# Shaping an antibody Fv against a DUF4031 protein

The starting design is an antibody Fv set against a bacterial DUF4031 domain-containing protein. Its light chain (VL) lies along a long target loop, while its heavy chain (VH) reaches across to a helix.

Target: MAVYVDSLEEWGWVLRGRVVRSCHLFCDSVDLSELHDLASRIGMRRSWFQTSRAAPHYDLTAARRAAAVQLGAIEVGRRDAVEIWRARRAAVAAVQDEQ

Starting design: VH: EVKLEESGGGLVQAGGSMKLSCVASGFTLSKYFMNWVRQSPEKGLEWVAEIQSEDFLSATHYAESVKGRFSISRDDSRSTVYLQMNNLRAEDTGIYYCTRALSKNKRAMAYWGQGTSVTVSS VL: DIVLTQSPASLAVSPGQRATISCRPSESDEDKPVQGLNWFQQKPGQPPKLLIYALFKRASGVPARFTGSGSGTDFSLNIHPMEEDDIAMYFCQQREKTVNTFGGGTKLEIK

Structure prediction before any mutation:
């Protein structure tokens, strides 16, 4: 299982009265436990998790992105992020079909 | 020029079904988050459903009050967003607006249609 | 889900004076980034119009007399100087974990 971060962009987030750039923290695994563990280690609260069957992720500021990379998150571009989410969705569907 | 035109509203009995359409022009539909928002005198503005851009795998999300009864979808070849409404209730009565995000990255509902009226009778 | 409580429900302001509309989310955390705290204006017979997005950014064509401000516990829309053209309903709106919530609205009138 690998955990990834994409590029910092303006996604409309505001923190303490200022617009901040952010990226997405996500994984390629059906099981999200390692994603949640890494997120916790960089100071993200579980309640901040963006739940989505298609694109589950955390939104990170620049400081937290750097911390995620230090913990082994792989830097990818936006196109790669979309393809990783697509592959994960297909894997989730395959597991559900077997059960 | 960005334009959104809703249609398909009208009078329907409680328990019935109705499908709303939002024809979009002036932009590539799949590149933007799209929403349905309804308005009534009793409840004001109420978000109903979202369909995300293709970059977020066109994921759909719903207000709790409509989950399981409403379905948002998109047909890119017709540049149209749909809202399928099933098991309608009196509290679903209102004006339904289609909205588009400000930009591909900024999700504020910047563009609104004129709305289509839905009346659910008992 | 977050509930947004707007106050006052109705406000009458003389031209040239300041109008202040408050929006308070039911849950707030100054350390939590927010997405999509926005303000809308709606005149009779028209759809809502985006005035302010990302807390304080004015949408295209919105006059400088409209300003948004606040923090994670309280948000405000200020209109100064008030003009007769500003008579409308005003709504705040916040996006949280893919859920969008609108405030109950504030009717702004001429005093």
């Amino acid at each position: 299982m690998a955990v990834y971060v994409d590029s910092l962009e303006e996604w409309g987030w505001v923190l303490r009265g200022r617009v901040v750039r952010s990226c997405h923290l996500f994984c390629d695994s059906v099981d999200l436990s390692e994603l949640h563990d890494l997120a916790s280690r960089i100071g993200m609260r579980r309640s901040w998790f963006q739940t989505s069957r298609a694109a589950p992720h955390y939104d990170l500021t620049a400081a937290r992105r750097a911390a995620a990379v230090q913990l082994g998150a792989i830097e990818v571009g936006r196109r790669d992020a979309v393809e990783i989410w697509r592959a994960r969705r297909a894997a989730v569907a395959a597991v559900q079909d077997e059960q | 020029e960005v334009k959104l035109e809703e249609s398909g509203g009208g009078l329907v009995q409680a328990g019935g079904s109705m499908k709303l359409s939002c024809v979009a022009s002036g932009f590539t539909l799949s590149k933007y988050f799209m929403n349905w928002v309804r308005q009534s005198p009793e409840k004001g503005l109420e978000w109903v459903a979202e369909i995300q851009s293709e970059d977020f795998l066109s994921a759909t999300h719903y207000a709790e009050s409509v989950k399981g009864r409403f379905s948002i979808s998109r047909d890119d070849s017709r540049s149209t967003v749909y809202l399928q409404m099933n098991n309608l209730r009196a509290e679903d009565t209102g004006i339904y607006y289609c909205t588009r995000a400000l930009s591909k990255n900024k999700r504020a509902m910047a563009y609104w249609g004129q709305g289509t009226s839905v009346t659910v009778s008992s | 889900d977050i509930v947004l409580t707007q106050s006052p429900a109705s406000l009458a302001v003389s031209p040239g004076q300041r109008a202040t509309i408050s929006c308070r989310p039911s849950e707030s955390d100054e350390d939590k980034p927010v997405q999509g705290l926005n303000w809308f204006q709606q005149k009779p017979g028209q759809p809502p119009k985006l005035l302010i997005y990302a807390l304080f950014k004015r949408a295209s064509g919105v006059p400088a007399r409209f300003t948004g401000s606040g923090s994670g516990t309280d948000f405000s829309l200020n209109i100064h100087p008030m003009e007769e053209d500003d008579i409308a309903m005003y709504f705040c709106q916040q996006r949280e974990k893919t859920v969008n919530t609108f405030g109950g609205g504030t009717k702004l009138e001429i005093k």

Numbering runs sequentially along each chain, and residues without a VH or VL label belong to the target. All structures and binding effects here, however reasonable they look, are computed rather than measured.

VL CDR-L1 follows the loop from W11 to R16 and forms salt bridges with R16 and R45. In CDR-H2, VH F56 and VH L57 rest against W85. Each mutant is built on the reference, the best design so far.

## 1. VL L55→I + VL K97→S

Problem: What follows from branching a CDR-L2 side chain differently and shortening one in CDR-L3?

Solution: Predicted binding is weaker. VL I55 still touches V14, while VL S97 hydrogen-bonds to the backbone of F49 instead of S47. These small shifts do not explain the loss.

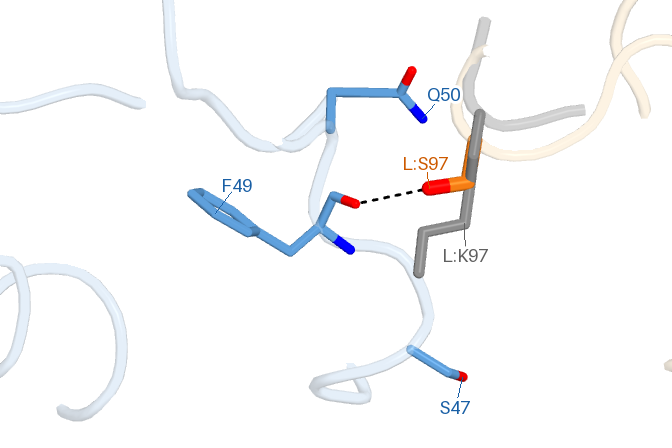
VL K97→S beside S47, F49 and Q50, with the old side chain gray, the new one orange and target residues blue. Dashes in these pictures mark polar contacts in a single prediction; the text goes by what most predictions agree on, which may be fewer bonds.

## 2. VL E30→H

Problem: Does replacing this CDR-L1 acid with histidine matter?

Solution: The predicted effect is neutral. Either side chain only grazes L15 and R16, so the charge probably contributes little. The reference stays.

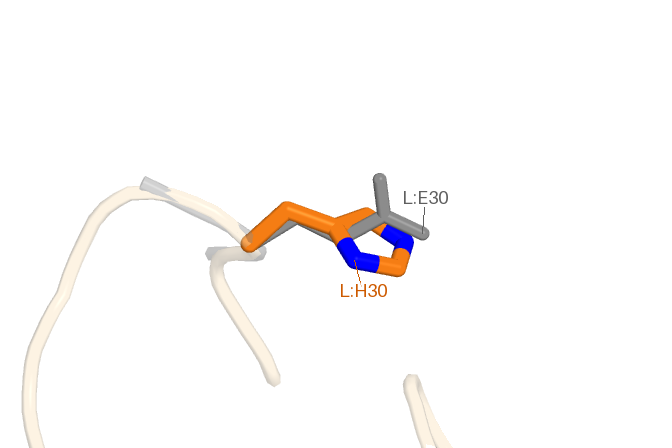
VL E30→H, with no target residue near enough to draw.

## 3. VL D31→G + VL K32→I + VL V34→T

Problem: How does CDR-L1 take losing two charges and gaining a hydroxyl?

Solution: The predicted effect is negative. VL I32 still leans on W48, and VL T34 keeps the backbone hydrogen bond with V14. Glycine, however, cannot form VL D31's salt bridge with R16, a plausible cost.

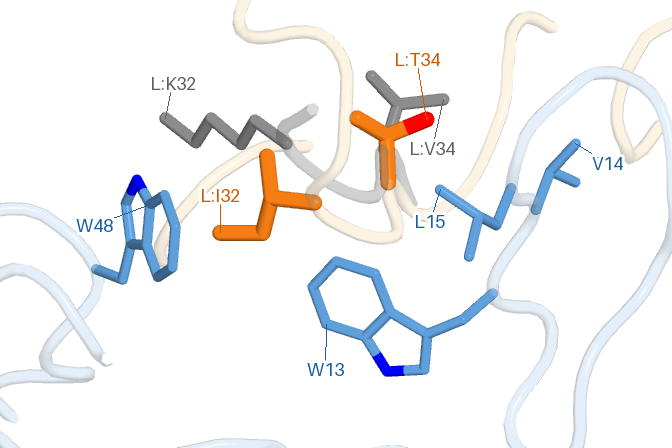
VL V34→T and VL K32→I with W13, V14, L15 and W48.

## 4. VH S58→G + VH R107→F + VL P33→M

Problem: What happens with glycine in CDR-H2, phenylalanine in CDR-H3 and methionine in CDR-L1?

Solution: Predicted binding is stronger, and this mutant becomes the reference. VH F107 settles against W11, which arginine only brushed. VL M33 keeps proline's contacts with W13 and L15 and extends to V20, D59 and T61. VH position 58 has no lasting contact either way. Added nonpolar packing is the likely benefit, though no single mutation can claim it.

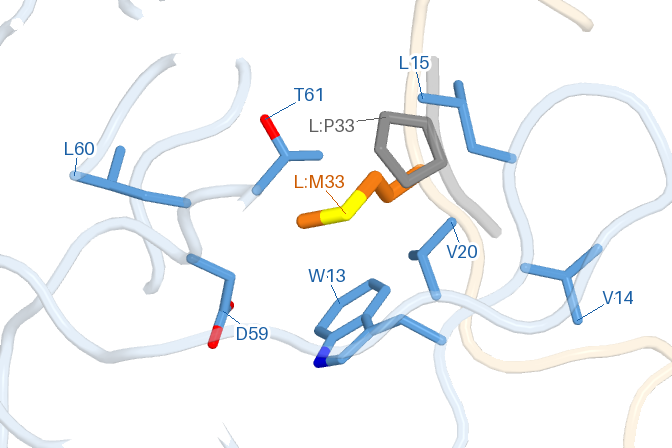
VL P33→M among W13, V14, L15, V20, D59, L60 and T61.

## 5. VL K97→N

Problem: How does a short amide compare with lysine in CDR-L3?

Solution: The predicted effect is positive, so VL N97 is carried forward. Lysine bonded to the S47 backbone. Asparagine lies against Q50 and hydrogen-bonds to both the backbone and side chain of T51. An amide can donate and accept hydrogen bonds, which may suit this polar stretch.

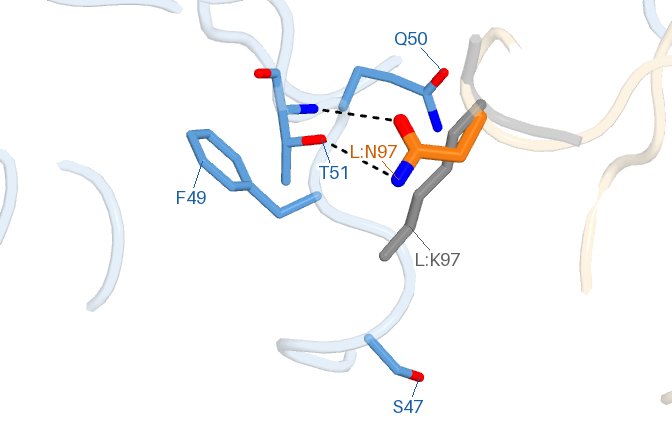
VL K97→N near S47, F49, Q50 and T51.

## 6. VL V34→P + VL G36→F

Problem: What do two ring-bearing residues do in CDR-L1?

Solution: They make predicted binding much weaker. Both add packing around W13, but proline has no backbone NH, and the bond with V14 disappears. So do VL Q35's bond to W11 and VL D31's bridge to R16. Extra bulk apparently cannot replace this polar pairing.

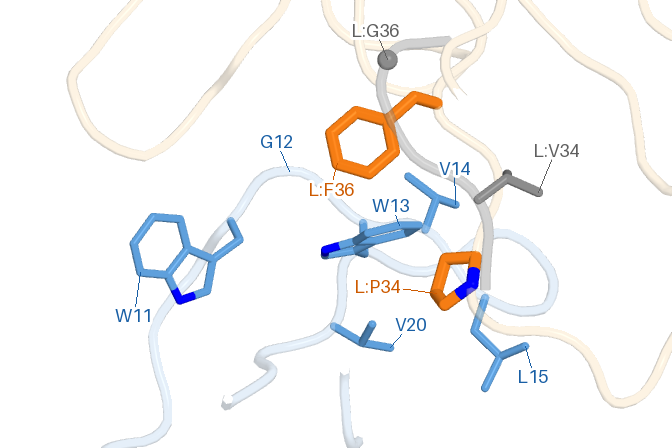
VL V34→P and VL G36→F along W11 to L15 and V20.

## 7. VH L102→P

Problem: What comes of stiffening CDR-H3 with proline?

Solution: Predicted binding becomes weaker. Neither residue holds the target steadily, so the effect is presumably indirect. VH D55 gains a backbone hydrogen bond to R78, while VL N97 loses Q50 and T51.

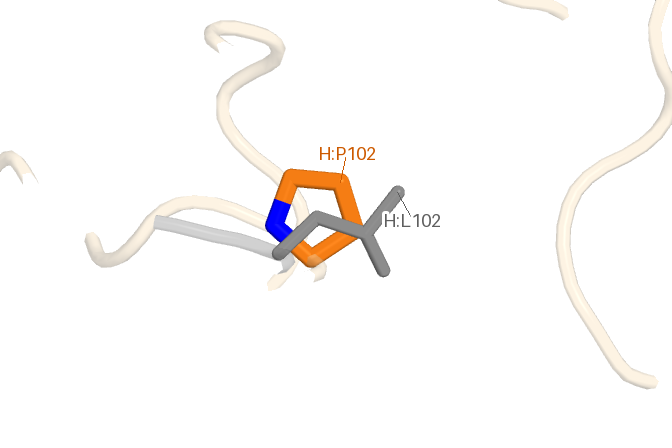
VH L102→P, with no target residue within drawing range.

## 8. VL V34→L + VL K57→V + VL N97→L

Problem: How do aliphatic replacements in all three VL loops fare?

Solution: The predicted effect is strongly negative. VL L34 preserves the V14 bond, but VL V57 gives up the salt bridge that lysine makes with E10 in the reference. VL L97 loses hold of Q50 and T51. Removing these polar partners probably accounts for much of the drop.

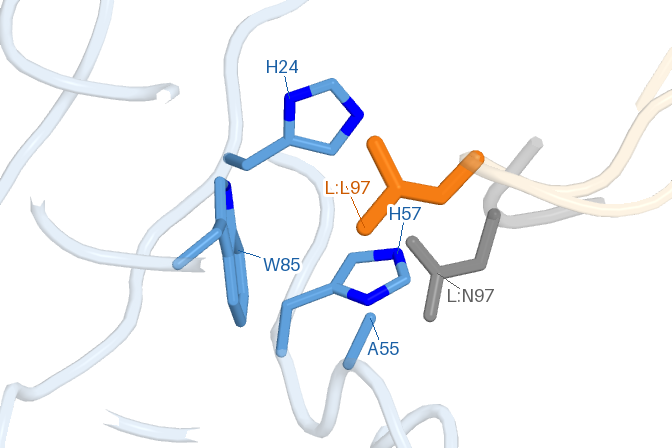
VL N97→L with H24, A55, H57 and W85, the old binder overlaid on the new pose.

## 9. VH L102→P + VL Q35→S

Problem: What if the CDR-H3 proline comes with a smaller residue in CDR-L1?

Solution: Together they give stronger predicted binding and a new reference. VL S35 surrenders glutamine's bond to the W11 backbone and its packing on W13. VH P102 still makes no lasting contact, but VH F56 gains A55 and H57, and VH L57 gains V82. Since proline alone was unfavorable, serine seems to matter, perhaps by letting the Fv settle differently.

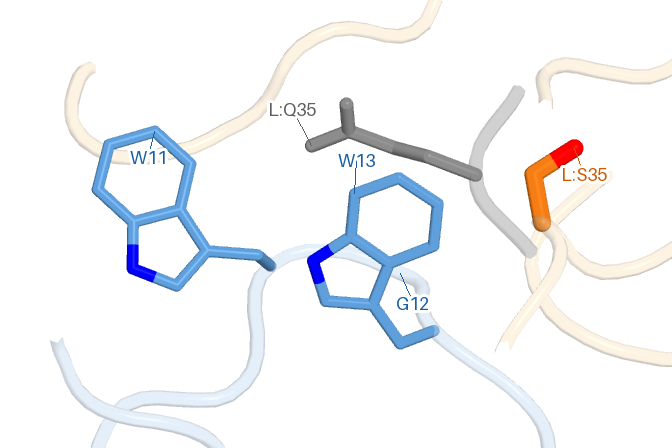
VL Q35→S beside W11, G12 and W13.

## 10. VH F107→P + VL M33→P

Problem: What is the effect of one more proline each in CDR-H3 and CDR-L1?

Solution: Predicted binding is far weaker. VH F107 covered W11, G12 and W13, whereas proline hardly reaches W11. VL P33 touches W13 and W48 but misses methionine's V20, S22 and D59. Both prolines look too short for these surfaces.

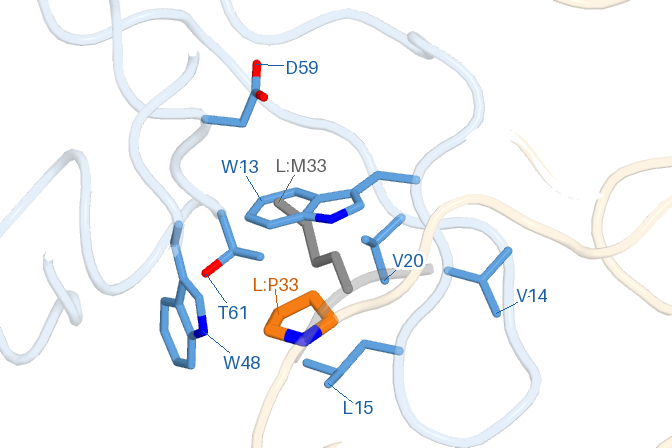
VL M33→P with W13, V14, L15, V20, W48, D59 and T61.

## 11. VH F107→H + VL S35→Q + VL N97→K

Problem: How does histidine in CDR-H3 combine with two restored starting residues?

Solution: The predicted effect is large and negative. VL Q35 regains its W11 bond, and VL K97 returns to S47 in place of asparagine's current partner, the F49 backbone. VH H107 only skims W11, suggesting that a smaller, more polar ring replaces phenylalanine poorly.

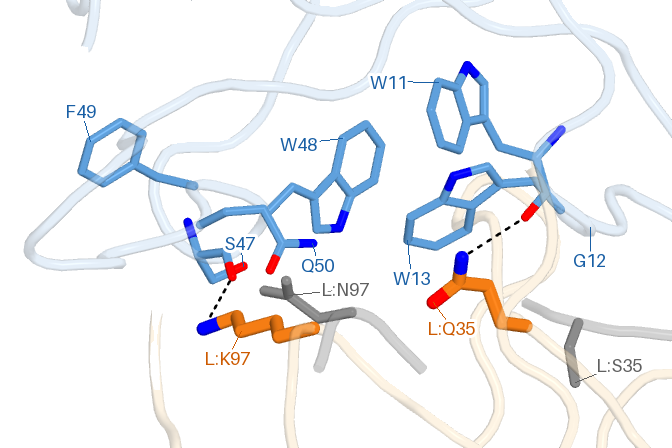
VL N97→K and VL S35→Q with W11 to W13 and S47 to Q50.

## 12. VL L55→V

Problem: Does one carbon fewer matter in CDR-L2?

Solution: It does: predicted binding is weaker. Leucine lay against V14, R18 and V19, while valine keeps no steady contact. This patch seems to need leucine's reach.

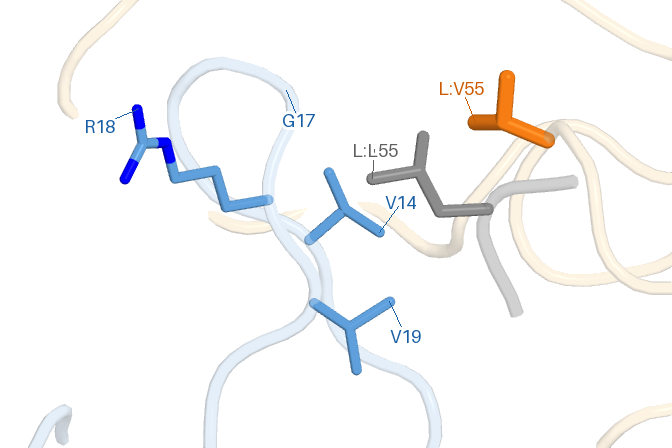
VL L55→V near V14, G17, R18 and V19.

## 13. VL M33→P + VL S35→Q

Problem: What happens when CDR-L1 returns to its starting sequence?

Solution: The predicted effect is sharply negative. VL P33 reaches only W13 and L15. VL Q35 recovers its W11 bond and W13 packing, yet VH F107 loses G12 and W13. Glutamine may compete with phenylalanine for that space.

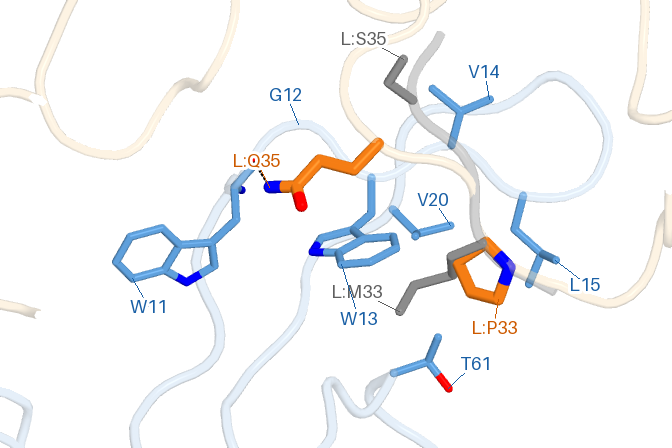
VL M33→P and VL S35→Q beside W11 to L15, V20 and T61.

## 14. VL D31→F + VL A54→I

Problem: How do larger hydrophobic residues fare in CDR-L1 and CDR-L2?

Solution: Much weaker predicted binding results. VL F31 trades the R45 salt bridge for packing on W48. VL I54 presses on G12 and V19, while its neighbor VL L55 loses R18 and V19. Lost charge pairing and crowding may both contribute.

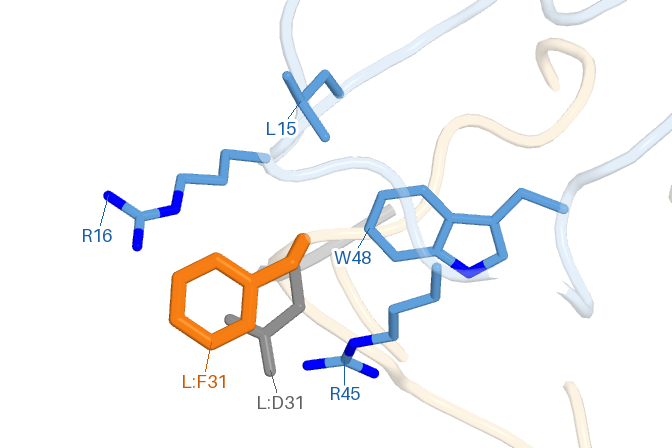
VL D31→F with L15, R16, R45 and W48.

## 15. VH F107→Q + VL V34→L + VL T98→R

Problem: What do glutamine in CDR-H3, leucine in CDR-L1 and arginine in CDR-L3 do together?

Solution: Predicted binding ends up far weaker. VL R98 exchanges threonine's Q50 contact for hydrogen bonds to T51, and VL L34 retains the V14 bond. However, VH Q107 makes only glancing contact with W11 and W13, and VL G36 loses its backbone bond with G12. Both losses probably hurt.

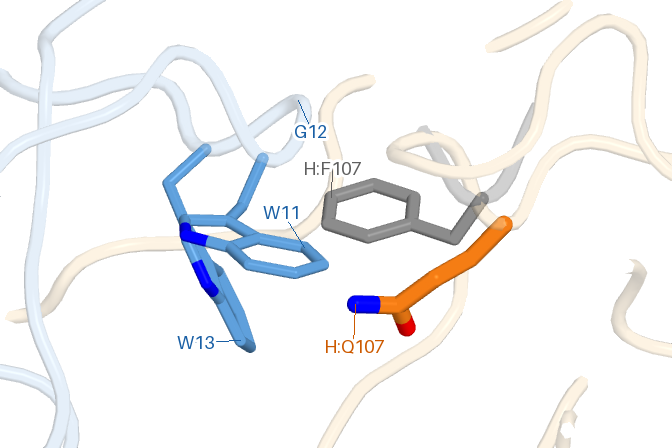
VH F107→Q beside W11, G12 and W13.

## What the target wants

The best design is mutant 9, with far stronger predicted binding than the start. It carries VH S58→G + VH L102→P + VH R107→F + VL P33→M + VL Q35→S + VL K97→N.

Final design: VH: EVKLEESGGGLVQAGGSMKLSCVASGFTLSKYFMNWVRQSPEKGLEWVAEIQSEDFLGATHYAESVKGRFSISRDDSRSTVYLQMNNLRAEDTGIYYCTRAPSKNKFAMAYWGQGTSVTVSS VL: DIVLTQSPASLAVSPGQRATISCRPSESDEDKMVSGLNWFQQKPGQPPKLLIYALFKRASGVPARFTGSGSGTDFSLNIHPMEEDDIAMYFCQQRENTVNTFGGGTKLEIK

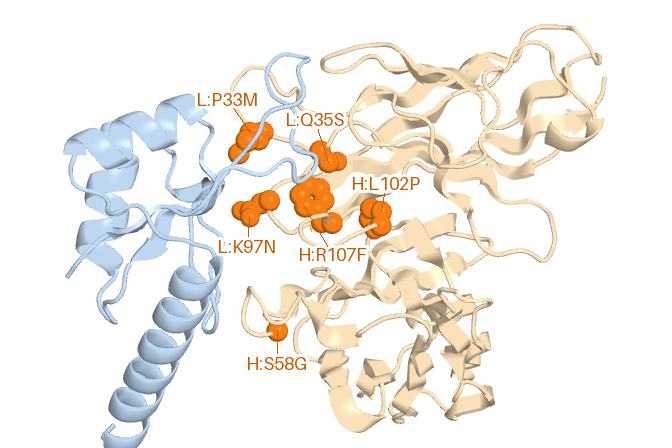
The final complex, with the target pale blue, the binder pale orange and changed side chains as orange spheres.

The predictions favor nonpolar cover for the target's tryptophan-rich loop: phenylalanine at VH 107 over W11 and W13, methionine at VL 33 reaching W13 and V20, and leucine at VL 55 against V14 and V19. VH F56 and VH L57 cover W85 throughout, though alternatives are untested.

Around this core, they favor an acid at VL 31 for R45, an amide at VL 97 near F49, and a small residue at VL 35 in combination with VH P102. VL V34 and VL G36 pair with the backbone at V14 and G12.

They disfavor proline at VL 33 or 34, a shorter side chain at VL 55, bulk at VL 36 or 54, and hydrophobic replacements for the polar anchors. Most of these preferences are inferred from combined mutations, so they remain tentative for individual positions.